# Editing a minibinder against a LysR-family regulator

The target is a LysR-family transcriptional regulator from Gammaproteobacteria, possibly a single domain of it.

Target sequence: MPRGWVWDDTRTFLAVARHGTLSVAAAELHLGIATLSRRIERLEQALKLPLFVRQQSGYQLTEEGLG

Starting binder sequence: SSPVGTVFPVAVHFFTSNFGEGNPELLRDLEEAKKAKTDDERIASIASIVKKHGLLNEKSKEIIDLMIDLKEKLRAAQ

Modelled complex:
């Protein structure tokens, strides 16, 4: 991907980490939830690191991601 | 084991991918930053790299601010 896509994935991650829910992050970024999820998965694959765990209350940072 | 510890590799990836090509000094600094063992060290290393390499902008500020916020939330919870 071009370097612009790296920022797209990074800002998506930052929004989800800040808000804790996909719906709030999607609204802030003006994106569909499917697009958000795909960008997070792409970032996790690039880093070979799980960043979030999907739970009933939304996305939570993983214990690996928490340290 | 911290939220900063999760944001940090994302930050390193961002800087490597956007500014690393043709910038071996930046790449070396980013690799050295990965040796950080505390959240304070992680934040300080990213802030120092951004300043040294002239990379301060809205994007780098957002990344640094999130790490600081997450560190303070963890401190307040303890």
């Amino acid at each position: 991907m071009p370097r612009g896509w790296v920022w797209d994935d990074t800002r998506t991650f930052l929004a989800v980490a800040r808000h804790g829910t996909l719906s709030v992050a999607a609204a802030e970024l003006h994106l569909g939830i499917a697009t958000l999820s795909r960008r997070i998965e792409r970032l996790e694959q690039a880093l070979k690191l799980p960043l979030f765990v999907r739970q009933q209350s939304g996305y939570q940072l993983t214990e690996e991601g928490l340290g | 084991s911290s939220p900063v510890g999760t944001v940090f590799p994302v930050a390193v990836h961002f800087f490597t991918s956007n500014f690393g090509e043709g910038n071996p000094e930046l790449l070396r600094d980013l690799e050295e930053a990965k040796k950080a063992k505390t959240d304070d060290e992680r934040i300080a290393s990213i802030a120092s790299i951004v300043k040294k390499h002239g990379l301060l902008n809205e994007k780098s500020k957002e990344i640094i601010d999130l790490m600081i916020d997450l560190k303070e939330k963890l401190r307040a919870a303890q």

All structures and binding effects here are computational estimates that only experiments could confirm.

## The ends of helix 1 and the rim of helix 4

The first variant changes P to Y at binder position 3, and the predicted effect is negative. P3, near the start of helix 1, only grazes the target's L61. With tyrosine there, the binder has no reliable modelled placement, so the cause is unclear. The starting design remains the incumbent.

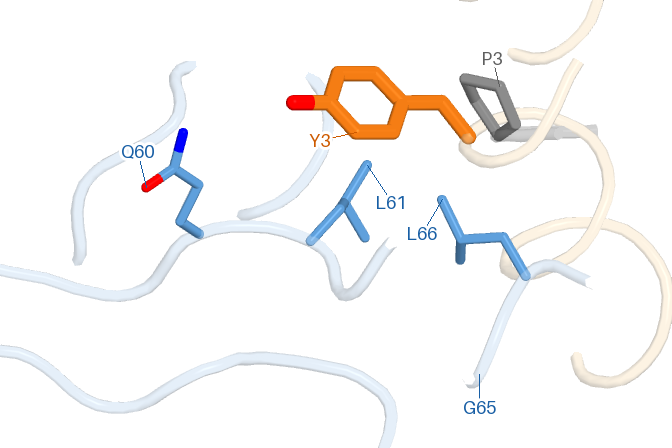
P to Y at position 3, near target Q60, L61, G65 and L66, with the old side chain gray, the new one orange and target residues blue. Throughout, dashed lines are the polar contacts of just the one model drawn; a bond that most other predictions lack is treated as absent in the text.

E to Y at position 62, in helix 4, is predicted to be tolerated. The glutamate rests against target L14 and forms a salt bridge with target R18, while tyrosine keeps only the L14 contact. That salt bridge appears dispensable, but without a gain the edit is not kept.

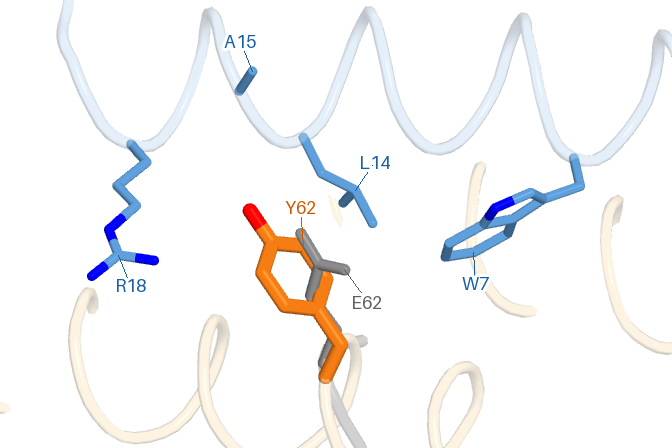
E to Y at position 62, with target W7, L14, A15 and R18.

Three edits come together: S to N at position 2, T to A at 6 and N to Q at 18. Computed binding is about level. Binder N2 brushes target L66, and A6 trades threonine's packing against target F13, L51 and L61 for a backbone hydrogen bond with G65. Binder Q18 hydrogen-bonds to the backbone of target R3, which loses its salt bridge to binder E21. Gains and losses may cancel, and the incumbent stays.

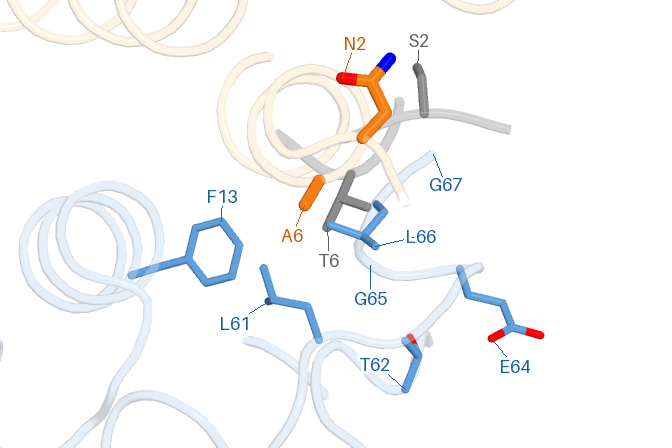
T to A at position 6 and S to N at 2, with target F13, L61, T62 and E64 to G67.

## The surface around target W7 and L14

F to V at position 14 gives a poorer predicted binder. The phenylalanine in helix 1 lies against target W7 and T10, whereas the valine variant yields no dependable complex. A short, branched side chain probably cannot cover the same surface. The edit is dropped.

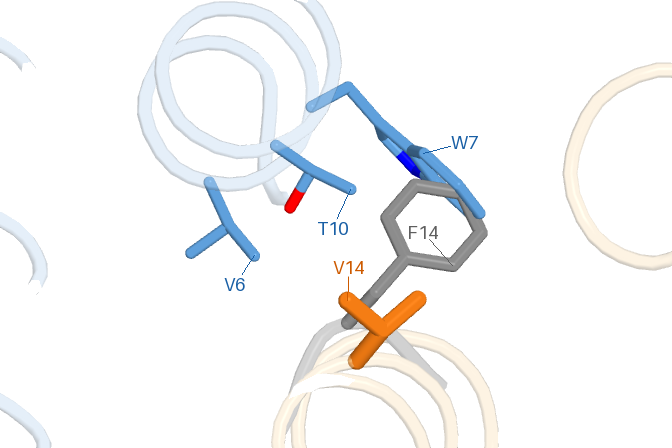
F to V at position 14, with target V6, W7 and T10.

Combining S to A at position 2, F to N at 14 and K to R at 59 is predicted to be severely damaging. Binder S2 has no lasting target contact, but F14 and K59 both lean on target W7, and the variant cannot be placed with confidence. Losing the ring is a plausible cause, given the valine result, though the other edits may contribute. None is kept.

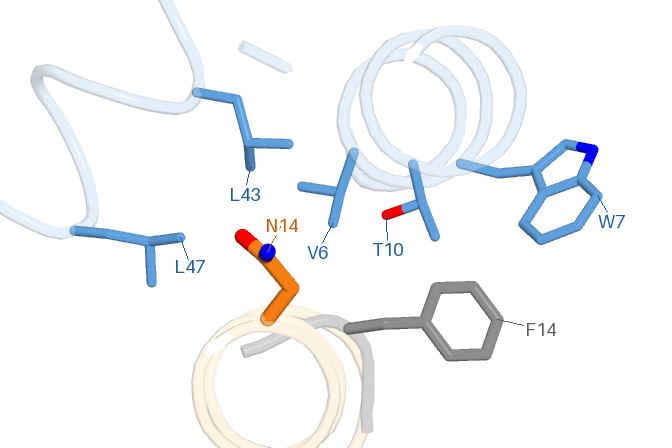
F to N at position 14, with the variant laid onto the earlier design's pose beside target V6, W7, T10, L43 and L47.

I to L at position 63 is expected to enhance affinity. Isoleucine in helix 4 contacts target T10 and L14, and leucine retains only L14. Elsewhere, binder P3 and L70 settle against target L61 and binder K59 reaches target R11, while binder T6 and L66 lose some packing. Leucine is just as hydrophobic but branches farther from the backbone, which may let the helices seat better. This variant becomes the incumbent.

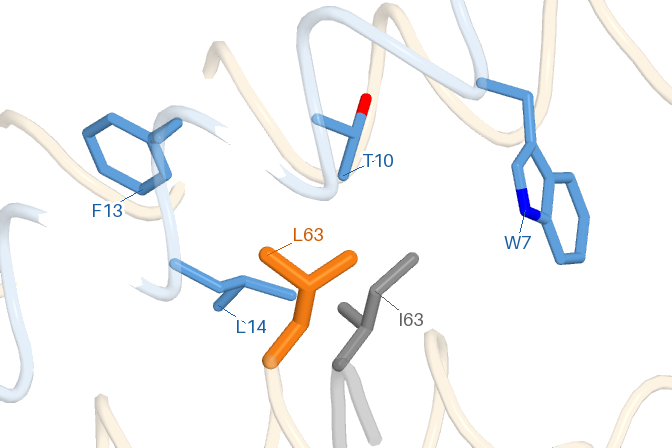
I to L at position 63, with target W7, T10, F13 and L14.

## The polar edges and the patch at target L47

With P to K at position 3 and E to D at 62, computed binding goes up. Binder K3 touches target L61 and E63 as proline did, and its positive charge may suit the acidic E63. Binder D62 stays against target L14 but swaps the salt bridge with R18 for a hydrogen bond involving backbone, while binder D69 now pairs with that arginine. The credit cannot be divided, and both edits are carried forward.

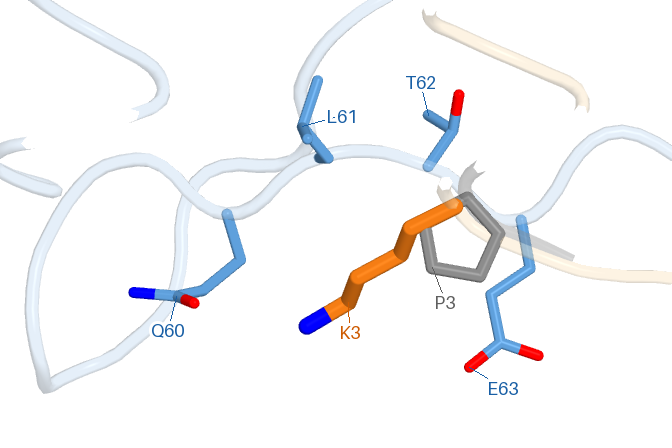
P to K at position 3, with target Q60, L61, T62 and E63.

A variant with N to Q at position 18, A to D at 44 and D to S at 65 is a better predicted binder. Binder N18 only skims target R3, V6 and W7, whereas the longer glutamine hydrogen-bonds to the R3 backbone and rests on W7. Binder S65 turns slight contact with target R18 into a hydrogen bond, and D62 forms a salt bridge there. Position 44, in helix 3, stays off the interface. Better polar pairing may explain the gain, although Q18 also appeared in an earlier neutral combination. All three edits join the incumbent.

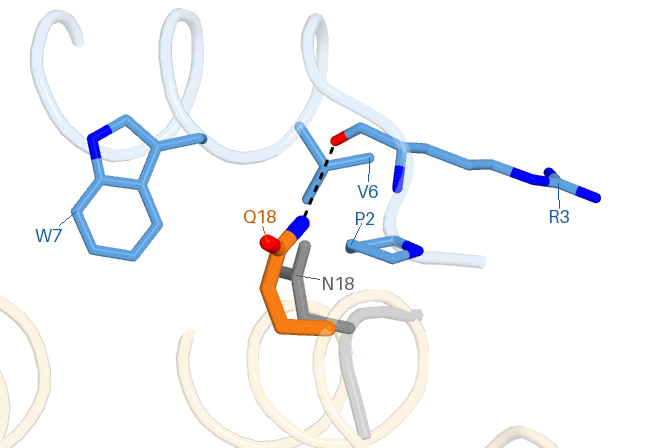
N to Q at position 18, with target P2, R3, V6 and W7.

H to F at position 13 is expected to reduce affinity sharply. Histidine in helix 1 touches target L47, and phenylalanine extends this to W5, V6, L43 and A46. However, binder V10 loses target L43, and binder S65 loses its hydrogen bond to target R18. The larger ring may push its neighbors out of position despite touching more surface. Histidine stays.

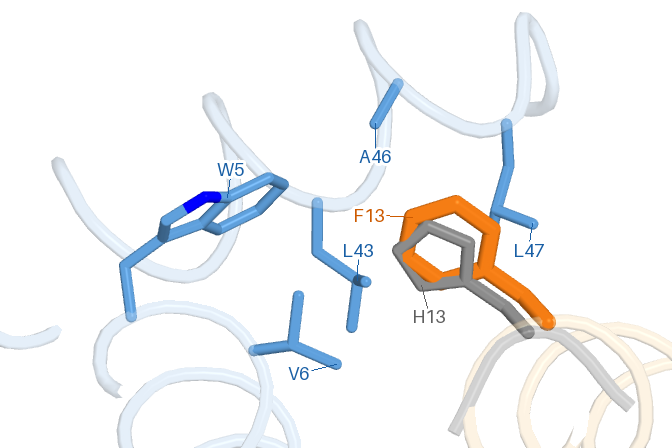
H to F at position 13, with target W5, V6, L43, A46 and L47.

## Helix 4 and the binder's N-terminus

K to L at position 71 is predicted to be advantageous. Neither side chain at this helix 4 position makes sustained contact with the target. Binder L63 gains target W7 and R11, and binder M67 gains target L14, while K59 and D62 give up some contacts. The benefit seems indirect, perhaps through how helix 4 sits within the binder. The variant is the new incumbent.

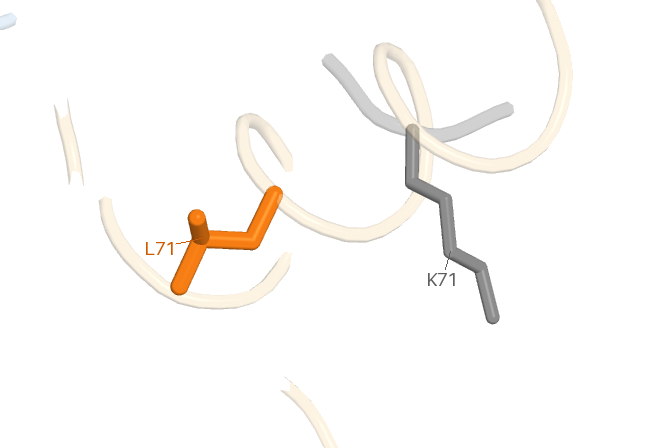
K to L at position 71, with the old binder laid onto the new pose and no target residue close enough to draw.

For S to N at position 2, T to Y at 6 and L to Y at 66, the predicted effect is strongly negative. Binder position 2 loses its backbone hydrogen bond with target E64. At position 6, tyrosine keeps threonine's contact with target L51 but loses the hydrogen bonds to T62 and E64. Binder Y66 spreads from target R18 to R11, L14, A15 and E28, hydrogen-bonding to the last. These additions apparently cannot offset a loosened N-terminus, though no edit is isolated. All are discarded.

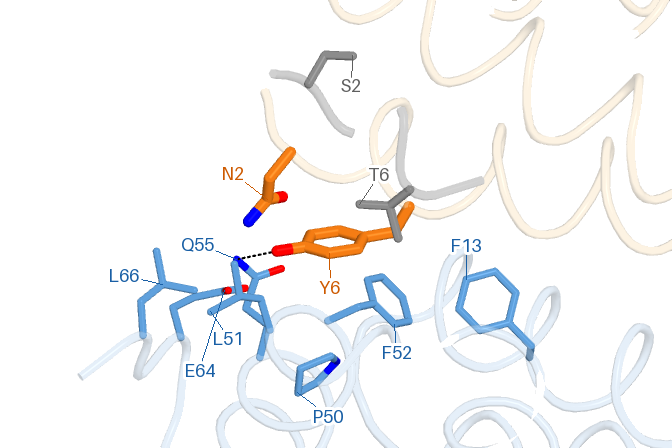
T to Y at position 6 and S to N at 2, with target F13, P50, L51, F52, Q55, E64 and L66.

S to T at position 60 leaves predicted affinity essentially unchanged. Serine in helix 4 hardly reaches target W7, while threonine, with its extra methyl group, sits against it. Binder S1 also gains a backbone hydrogen bond with target G65. These additions bring no clear benefit, so serine stays.

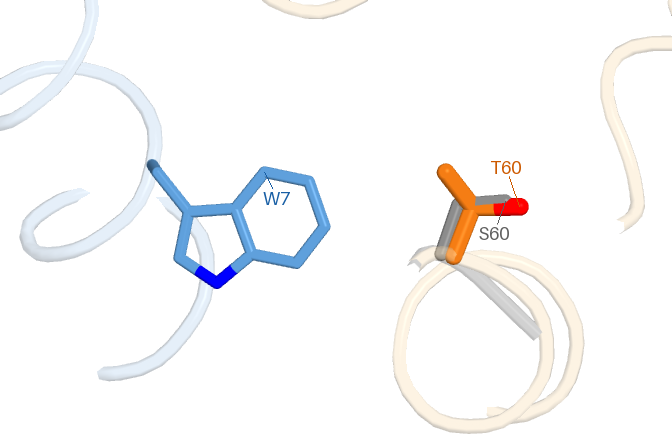
S to T at position 60, with target W7.

## Helix 1, from target L61 to L47

Computed binding goes down steeply with K to L at position 3. Leucine keeps lysine's contact with target L61 and adds E63, but binder S1 loses target E64 and binder L74 loses target L61. A flexible, positive side chain may suit this acidic loop better than a bulky hydrophobic one, which also fits the tyrosine result. The incumbent keeps K3.

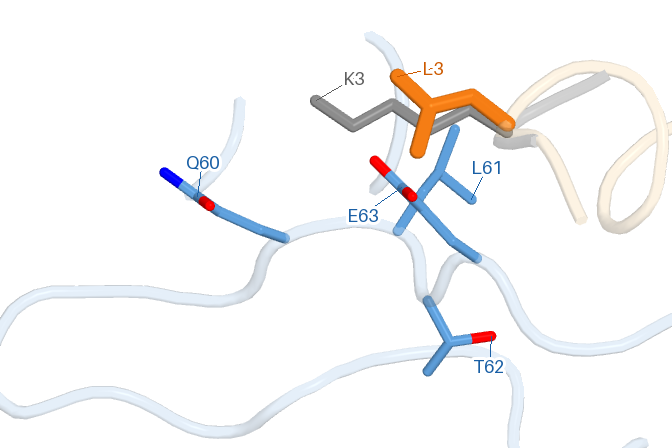
K to L at position 3, with target Q60, L61, T62 and E63.

Together, S to G at position 1, K to W at 3 and V to L at 7 give a much poorer predicted binder. In the incumbent, S1 lies along target E63 and E64, K3 meets L61, and V7 meets F13 and L61. The variant has no trustworthy modelled arrangement. Tryptophan fits the pattern at position 3, but the blame cannot be assigned, and the set is dropped.

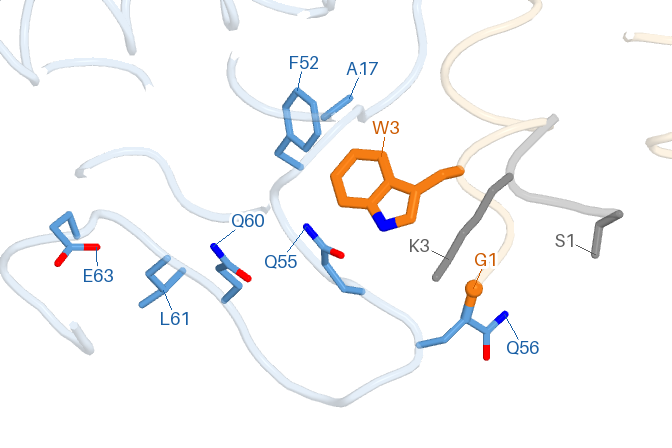
K to W at position 3 and S to G at 1, with target A17, F52, Q55, Q56, Q60, L61 and E63.

The combination of V to F at position 7, H to Y at 13 and E to M at 21 is predicted to be damaging. Binder F7 keeps target F13 but exchanges L61 for L14, and the previously free loop position 21 reaches target M1. Binder Y13 adds target W5, L43 and A46 to histidine's V6 and L47, while binder V10 again loses L43. Crowding is a possible cause. The incumbent is unchanged.

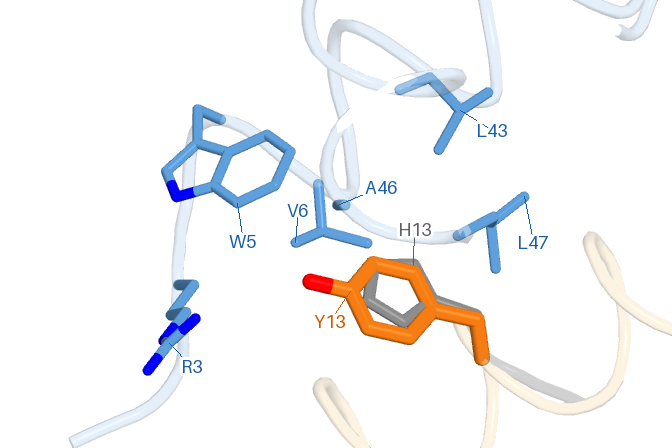
H to Y at position 13, with target R3, W5, V6, L43, A46 and L47.

K to F at position 3, L to A at 66 and L to R at 74 are expected to reduce affinity greatly. Binder K3 and L74 both contact target L61, and binder L66 lies against target R18. No credible complex emerges for the variant. Shrinking one leucine and charging another could weaken packing, though the ring at position 3 is also suspect. None is retained.

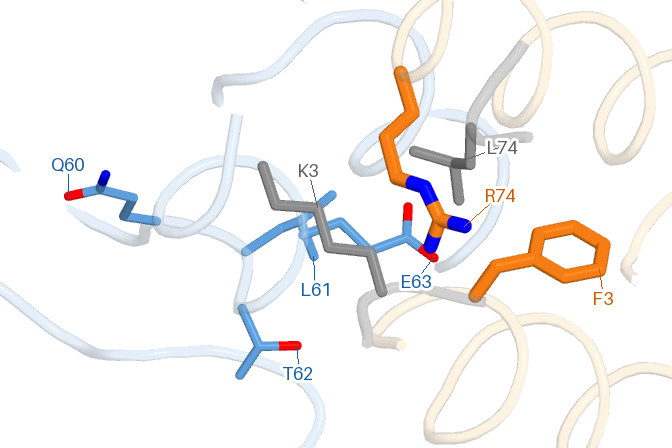
K to F at position 3 and L to R at 74, with target Q60, L61, T62 and E63.

With V to I at position 7 and H to Y at 13, the predicted effect is negative. Binder I7 preserves valine's contacts with target F13 and L61. Y13 again covers the wider patch and now hydrogen-bonds to target R3, but binder V10 loses target L43 and binder L74 loses target L61. Every larger ring tried at position 13 separates V10 from L43, suggesting that it intrudes there. The incumbent stands.

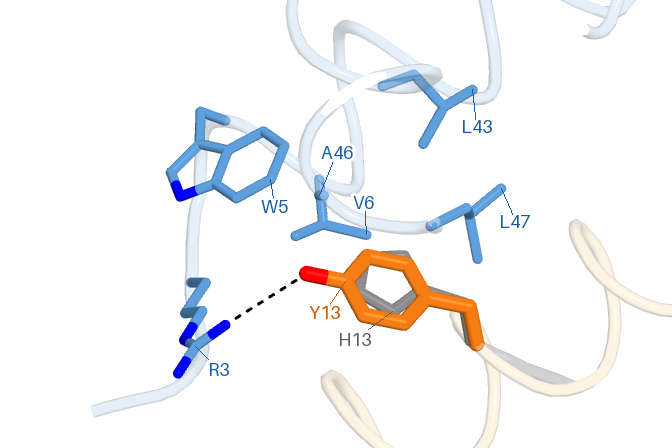
H to Y at position 13, with target R3, W5, V6, L43, A46 and L47.

## What the predictions favor

The best design carries K3, Q18, D44, D62, L63, S65 and L71. It is a far better predicted binder than the start, with a confidently modelled interface.

Final binder sequence: SSKVGTVFPVAVHFFTSQFGEGNPELLRDLEEAKKAKTDDERIDSIASIVKKHGLLNEKSKDLISLMIDLLEKLRAAQ

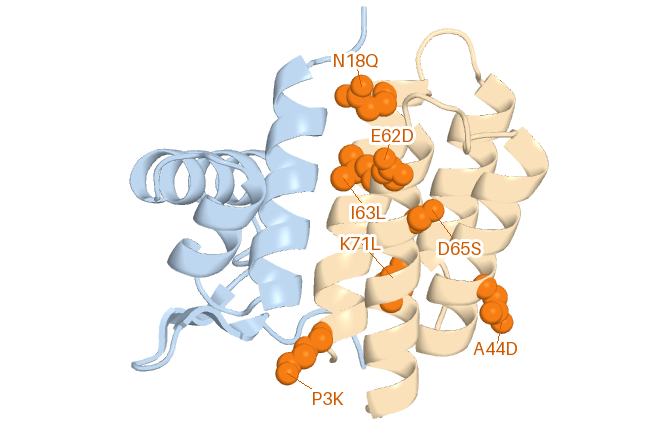
The final complex, with the target pale blue, the binder pale orange and side chains that differ from the start as orange spheres.

The predictions favor a hydrophobic core of well-fitted side chains. In binder helix 1, V7 and V10 cover target F13 and its neighboring leucines, H13 meets V6 and L47, and an aromatic F14 lies against W7 and T10. In helix 4, leucine at 63 meets target W7, T10, R11 and L14, supported by binder L66, M67 and L74. Leucine at 71 appears to help indirectly.

At the edges, the favored design is polar, with binder S2, K3 and T6 along the target's L61 to E64 stretch and Q18 at the backbone of target R3. Binder D62 and S65, near target R18, each arrive with other edits, so their own value is uncertain.

The predictions argue against leucine or aromatics at binder position 3, larger rings at 13 and small replacements for F14. Added contact alone does not raise computed binding, especially when it costs the neighboring residues their own.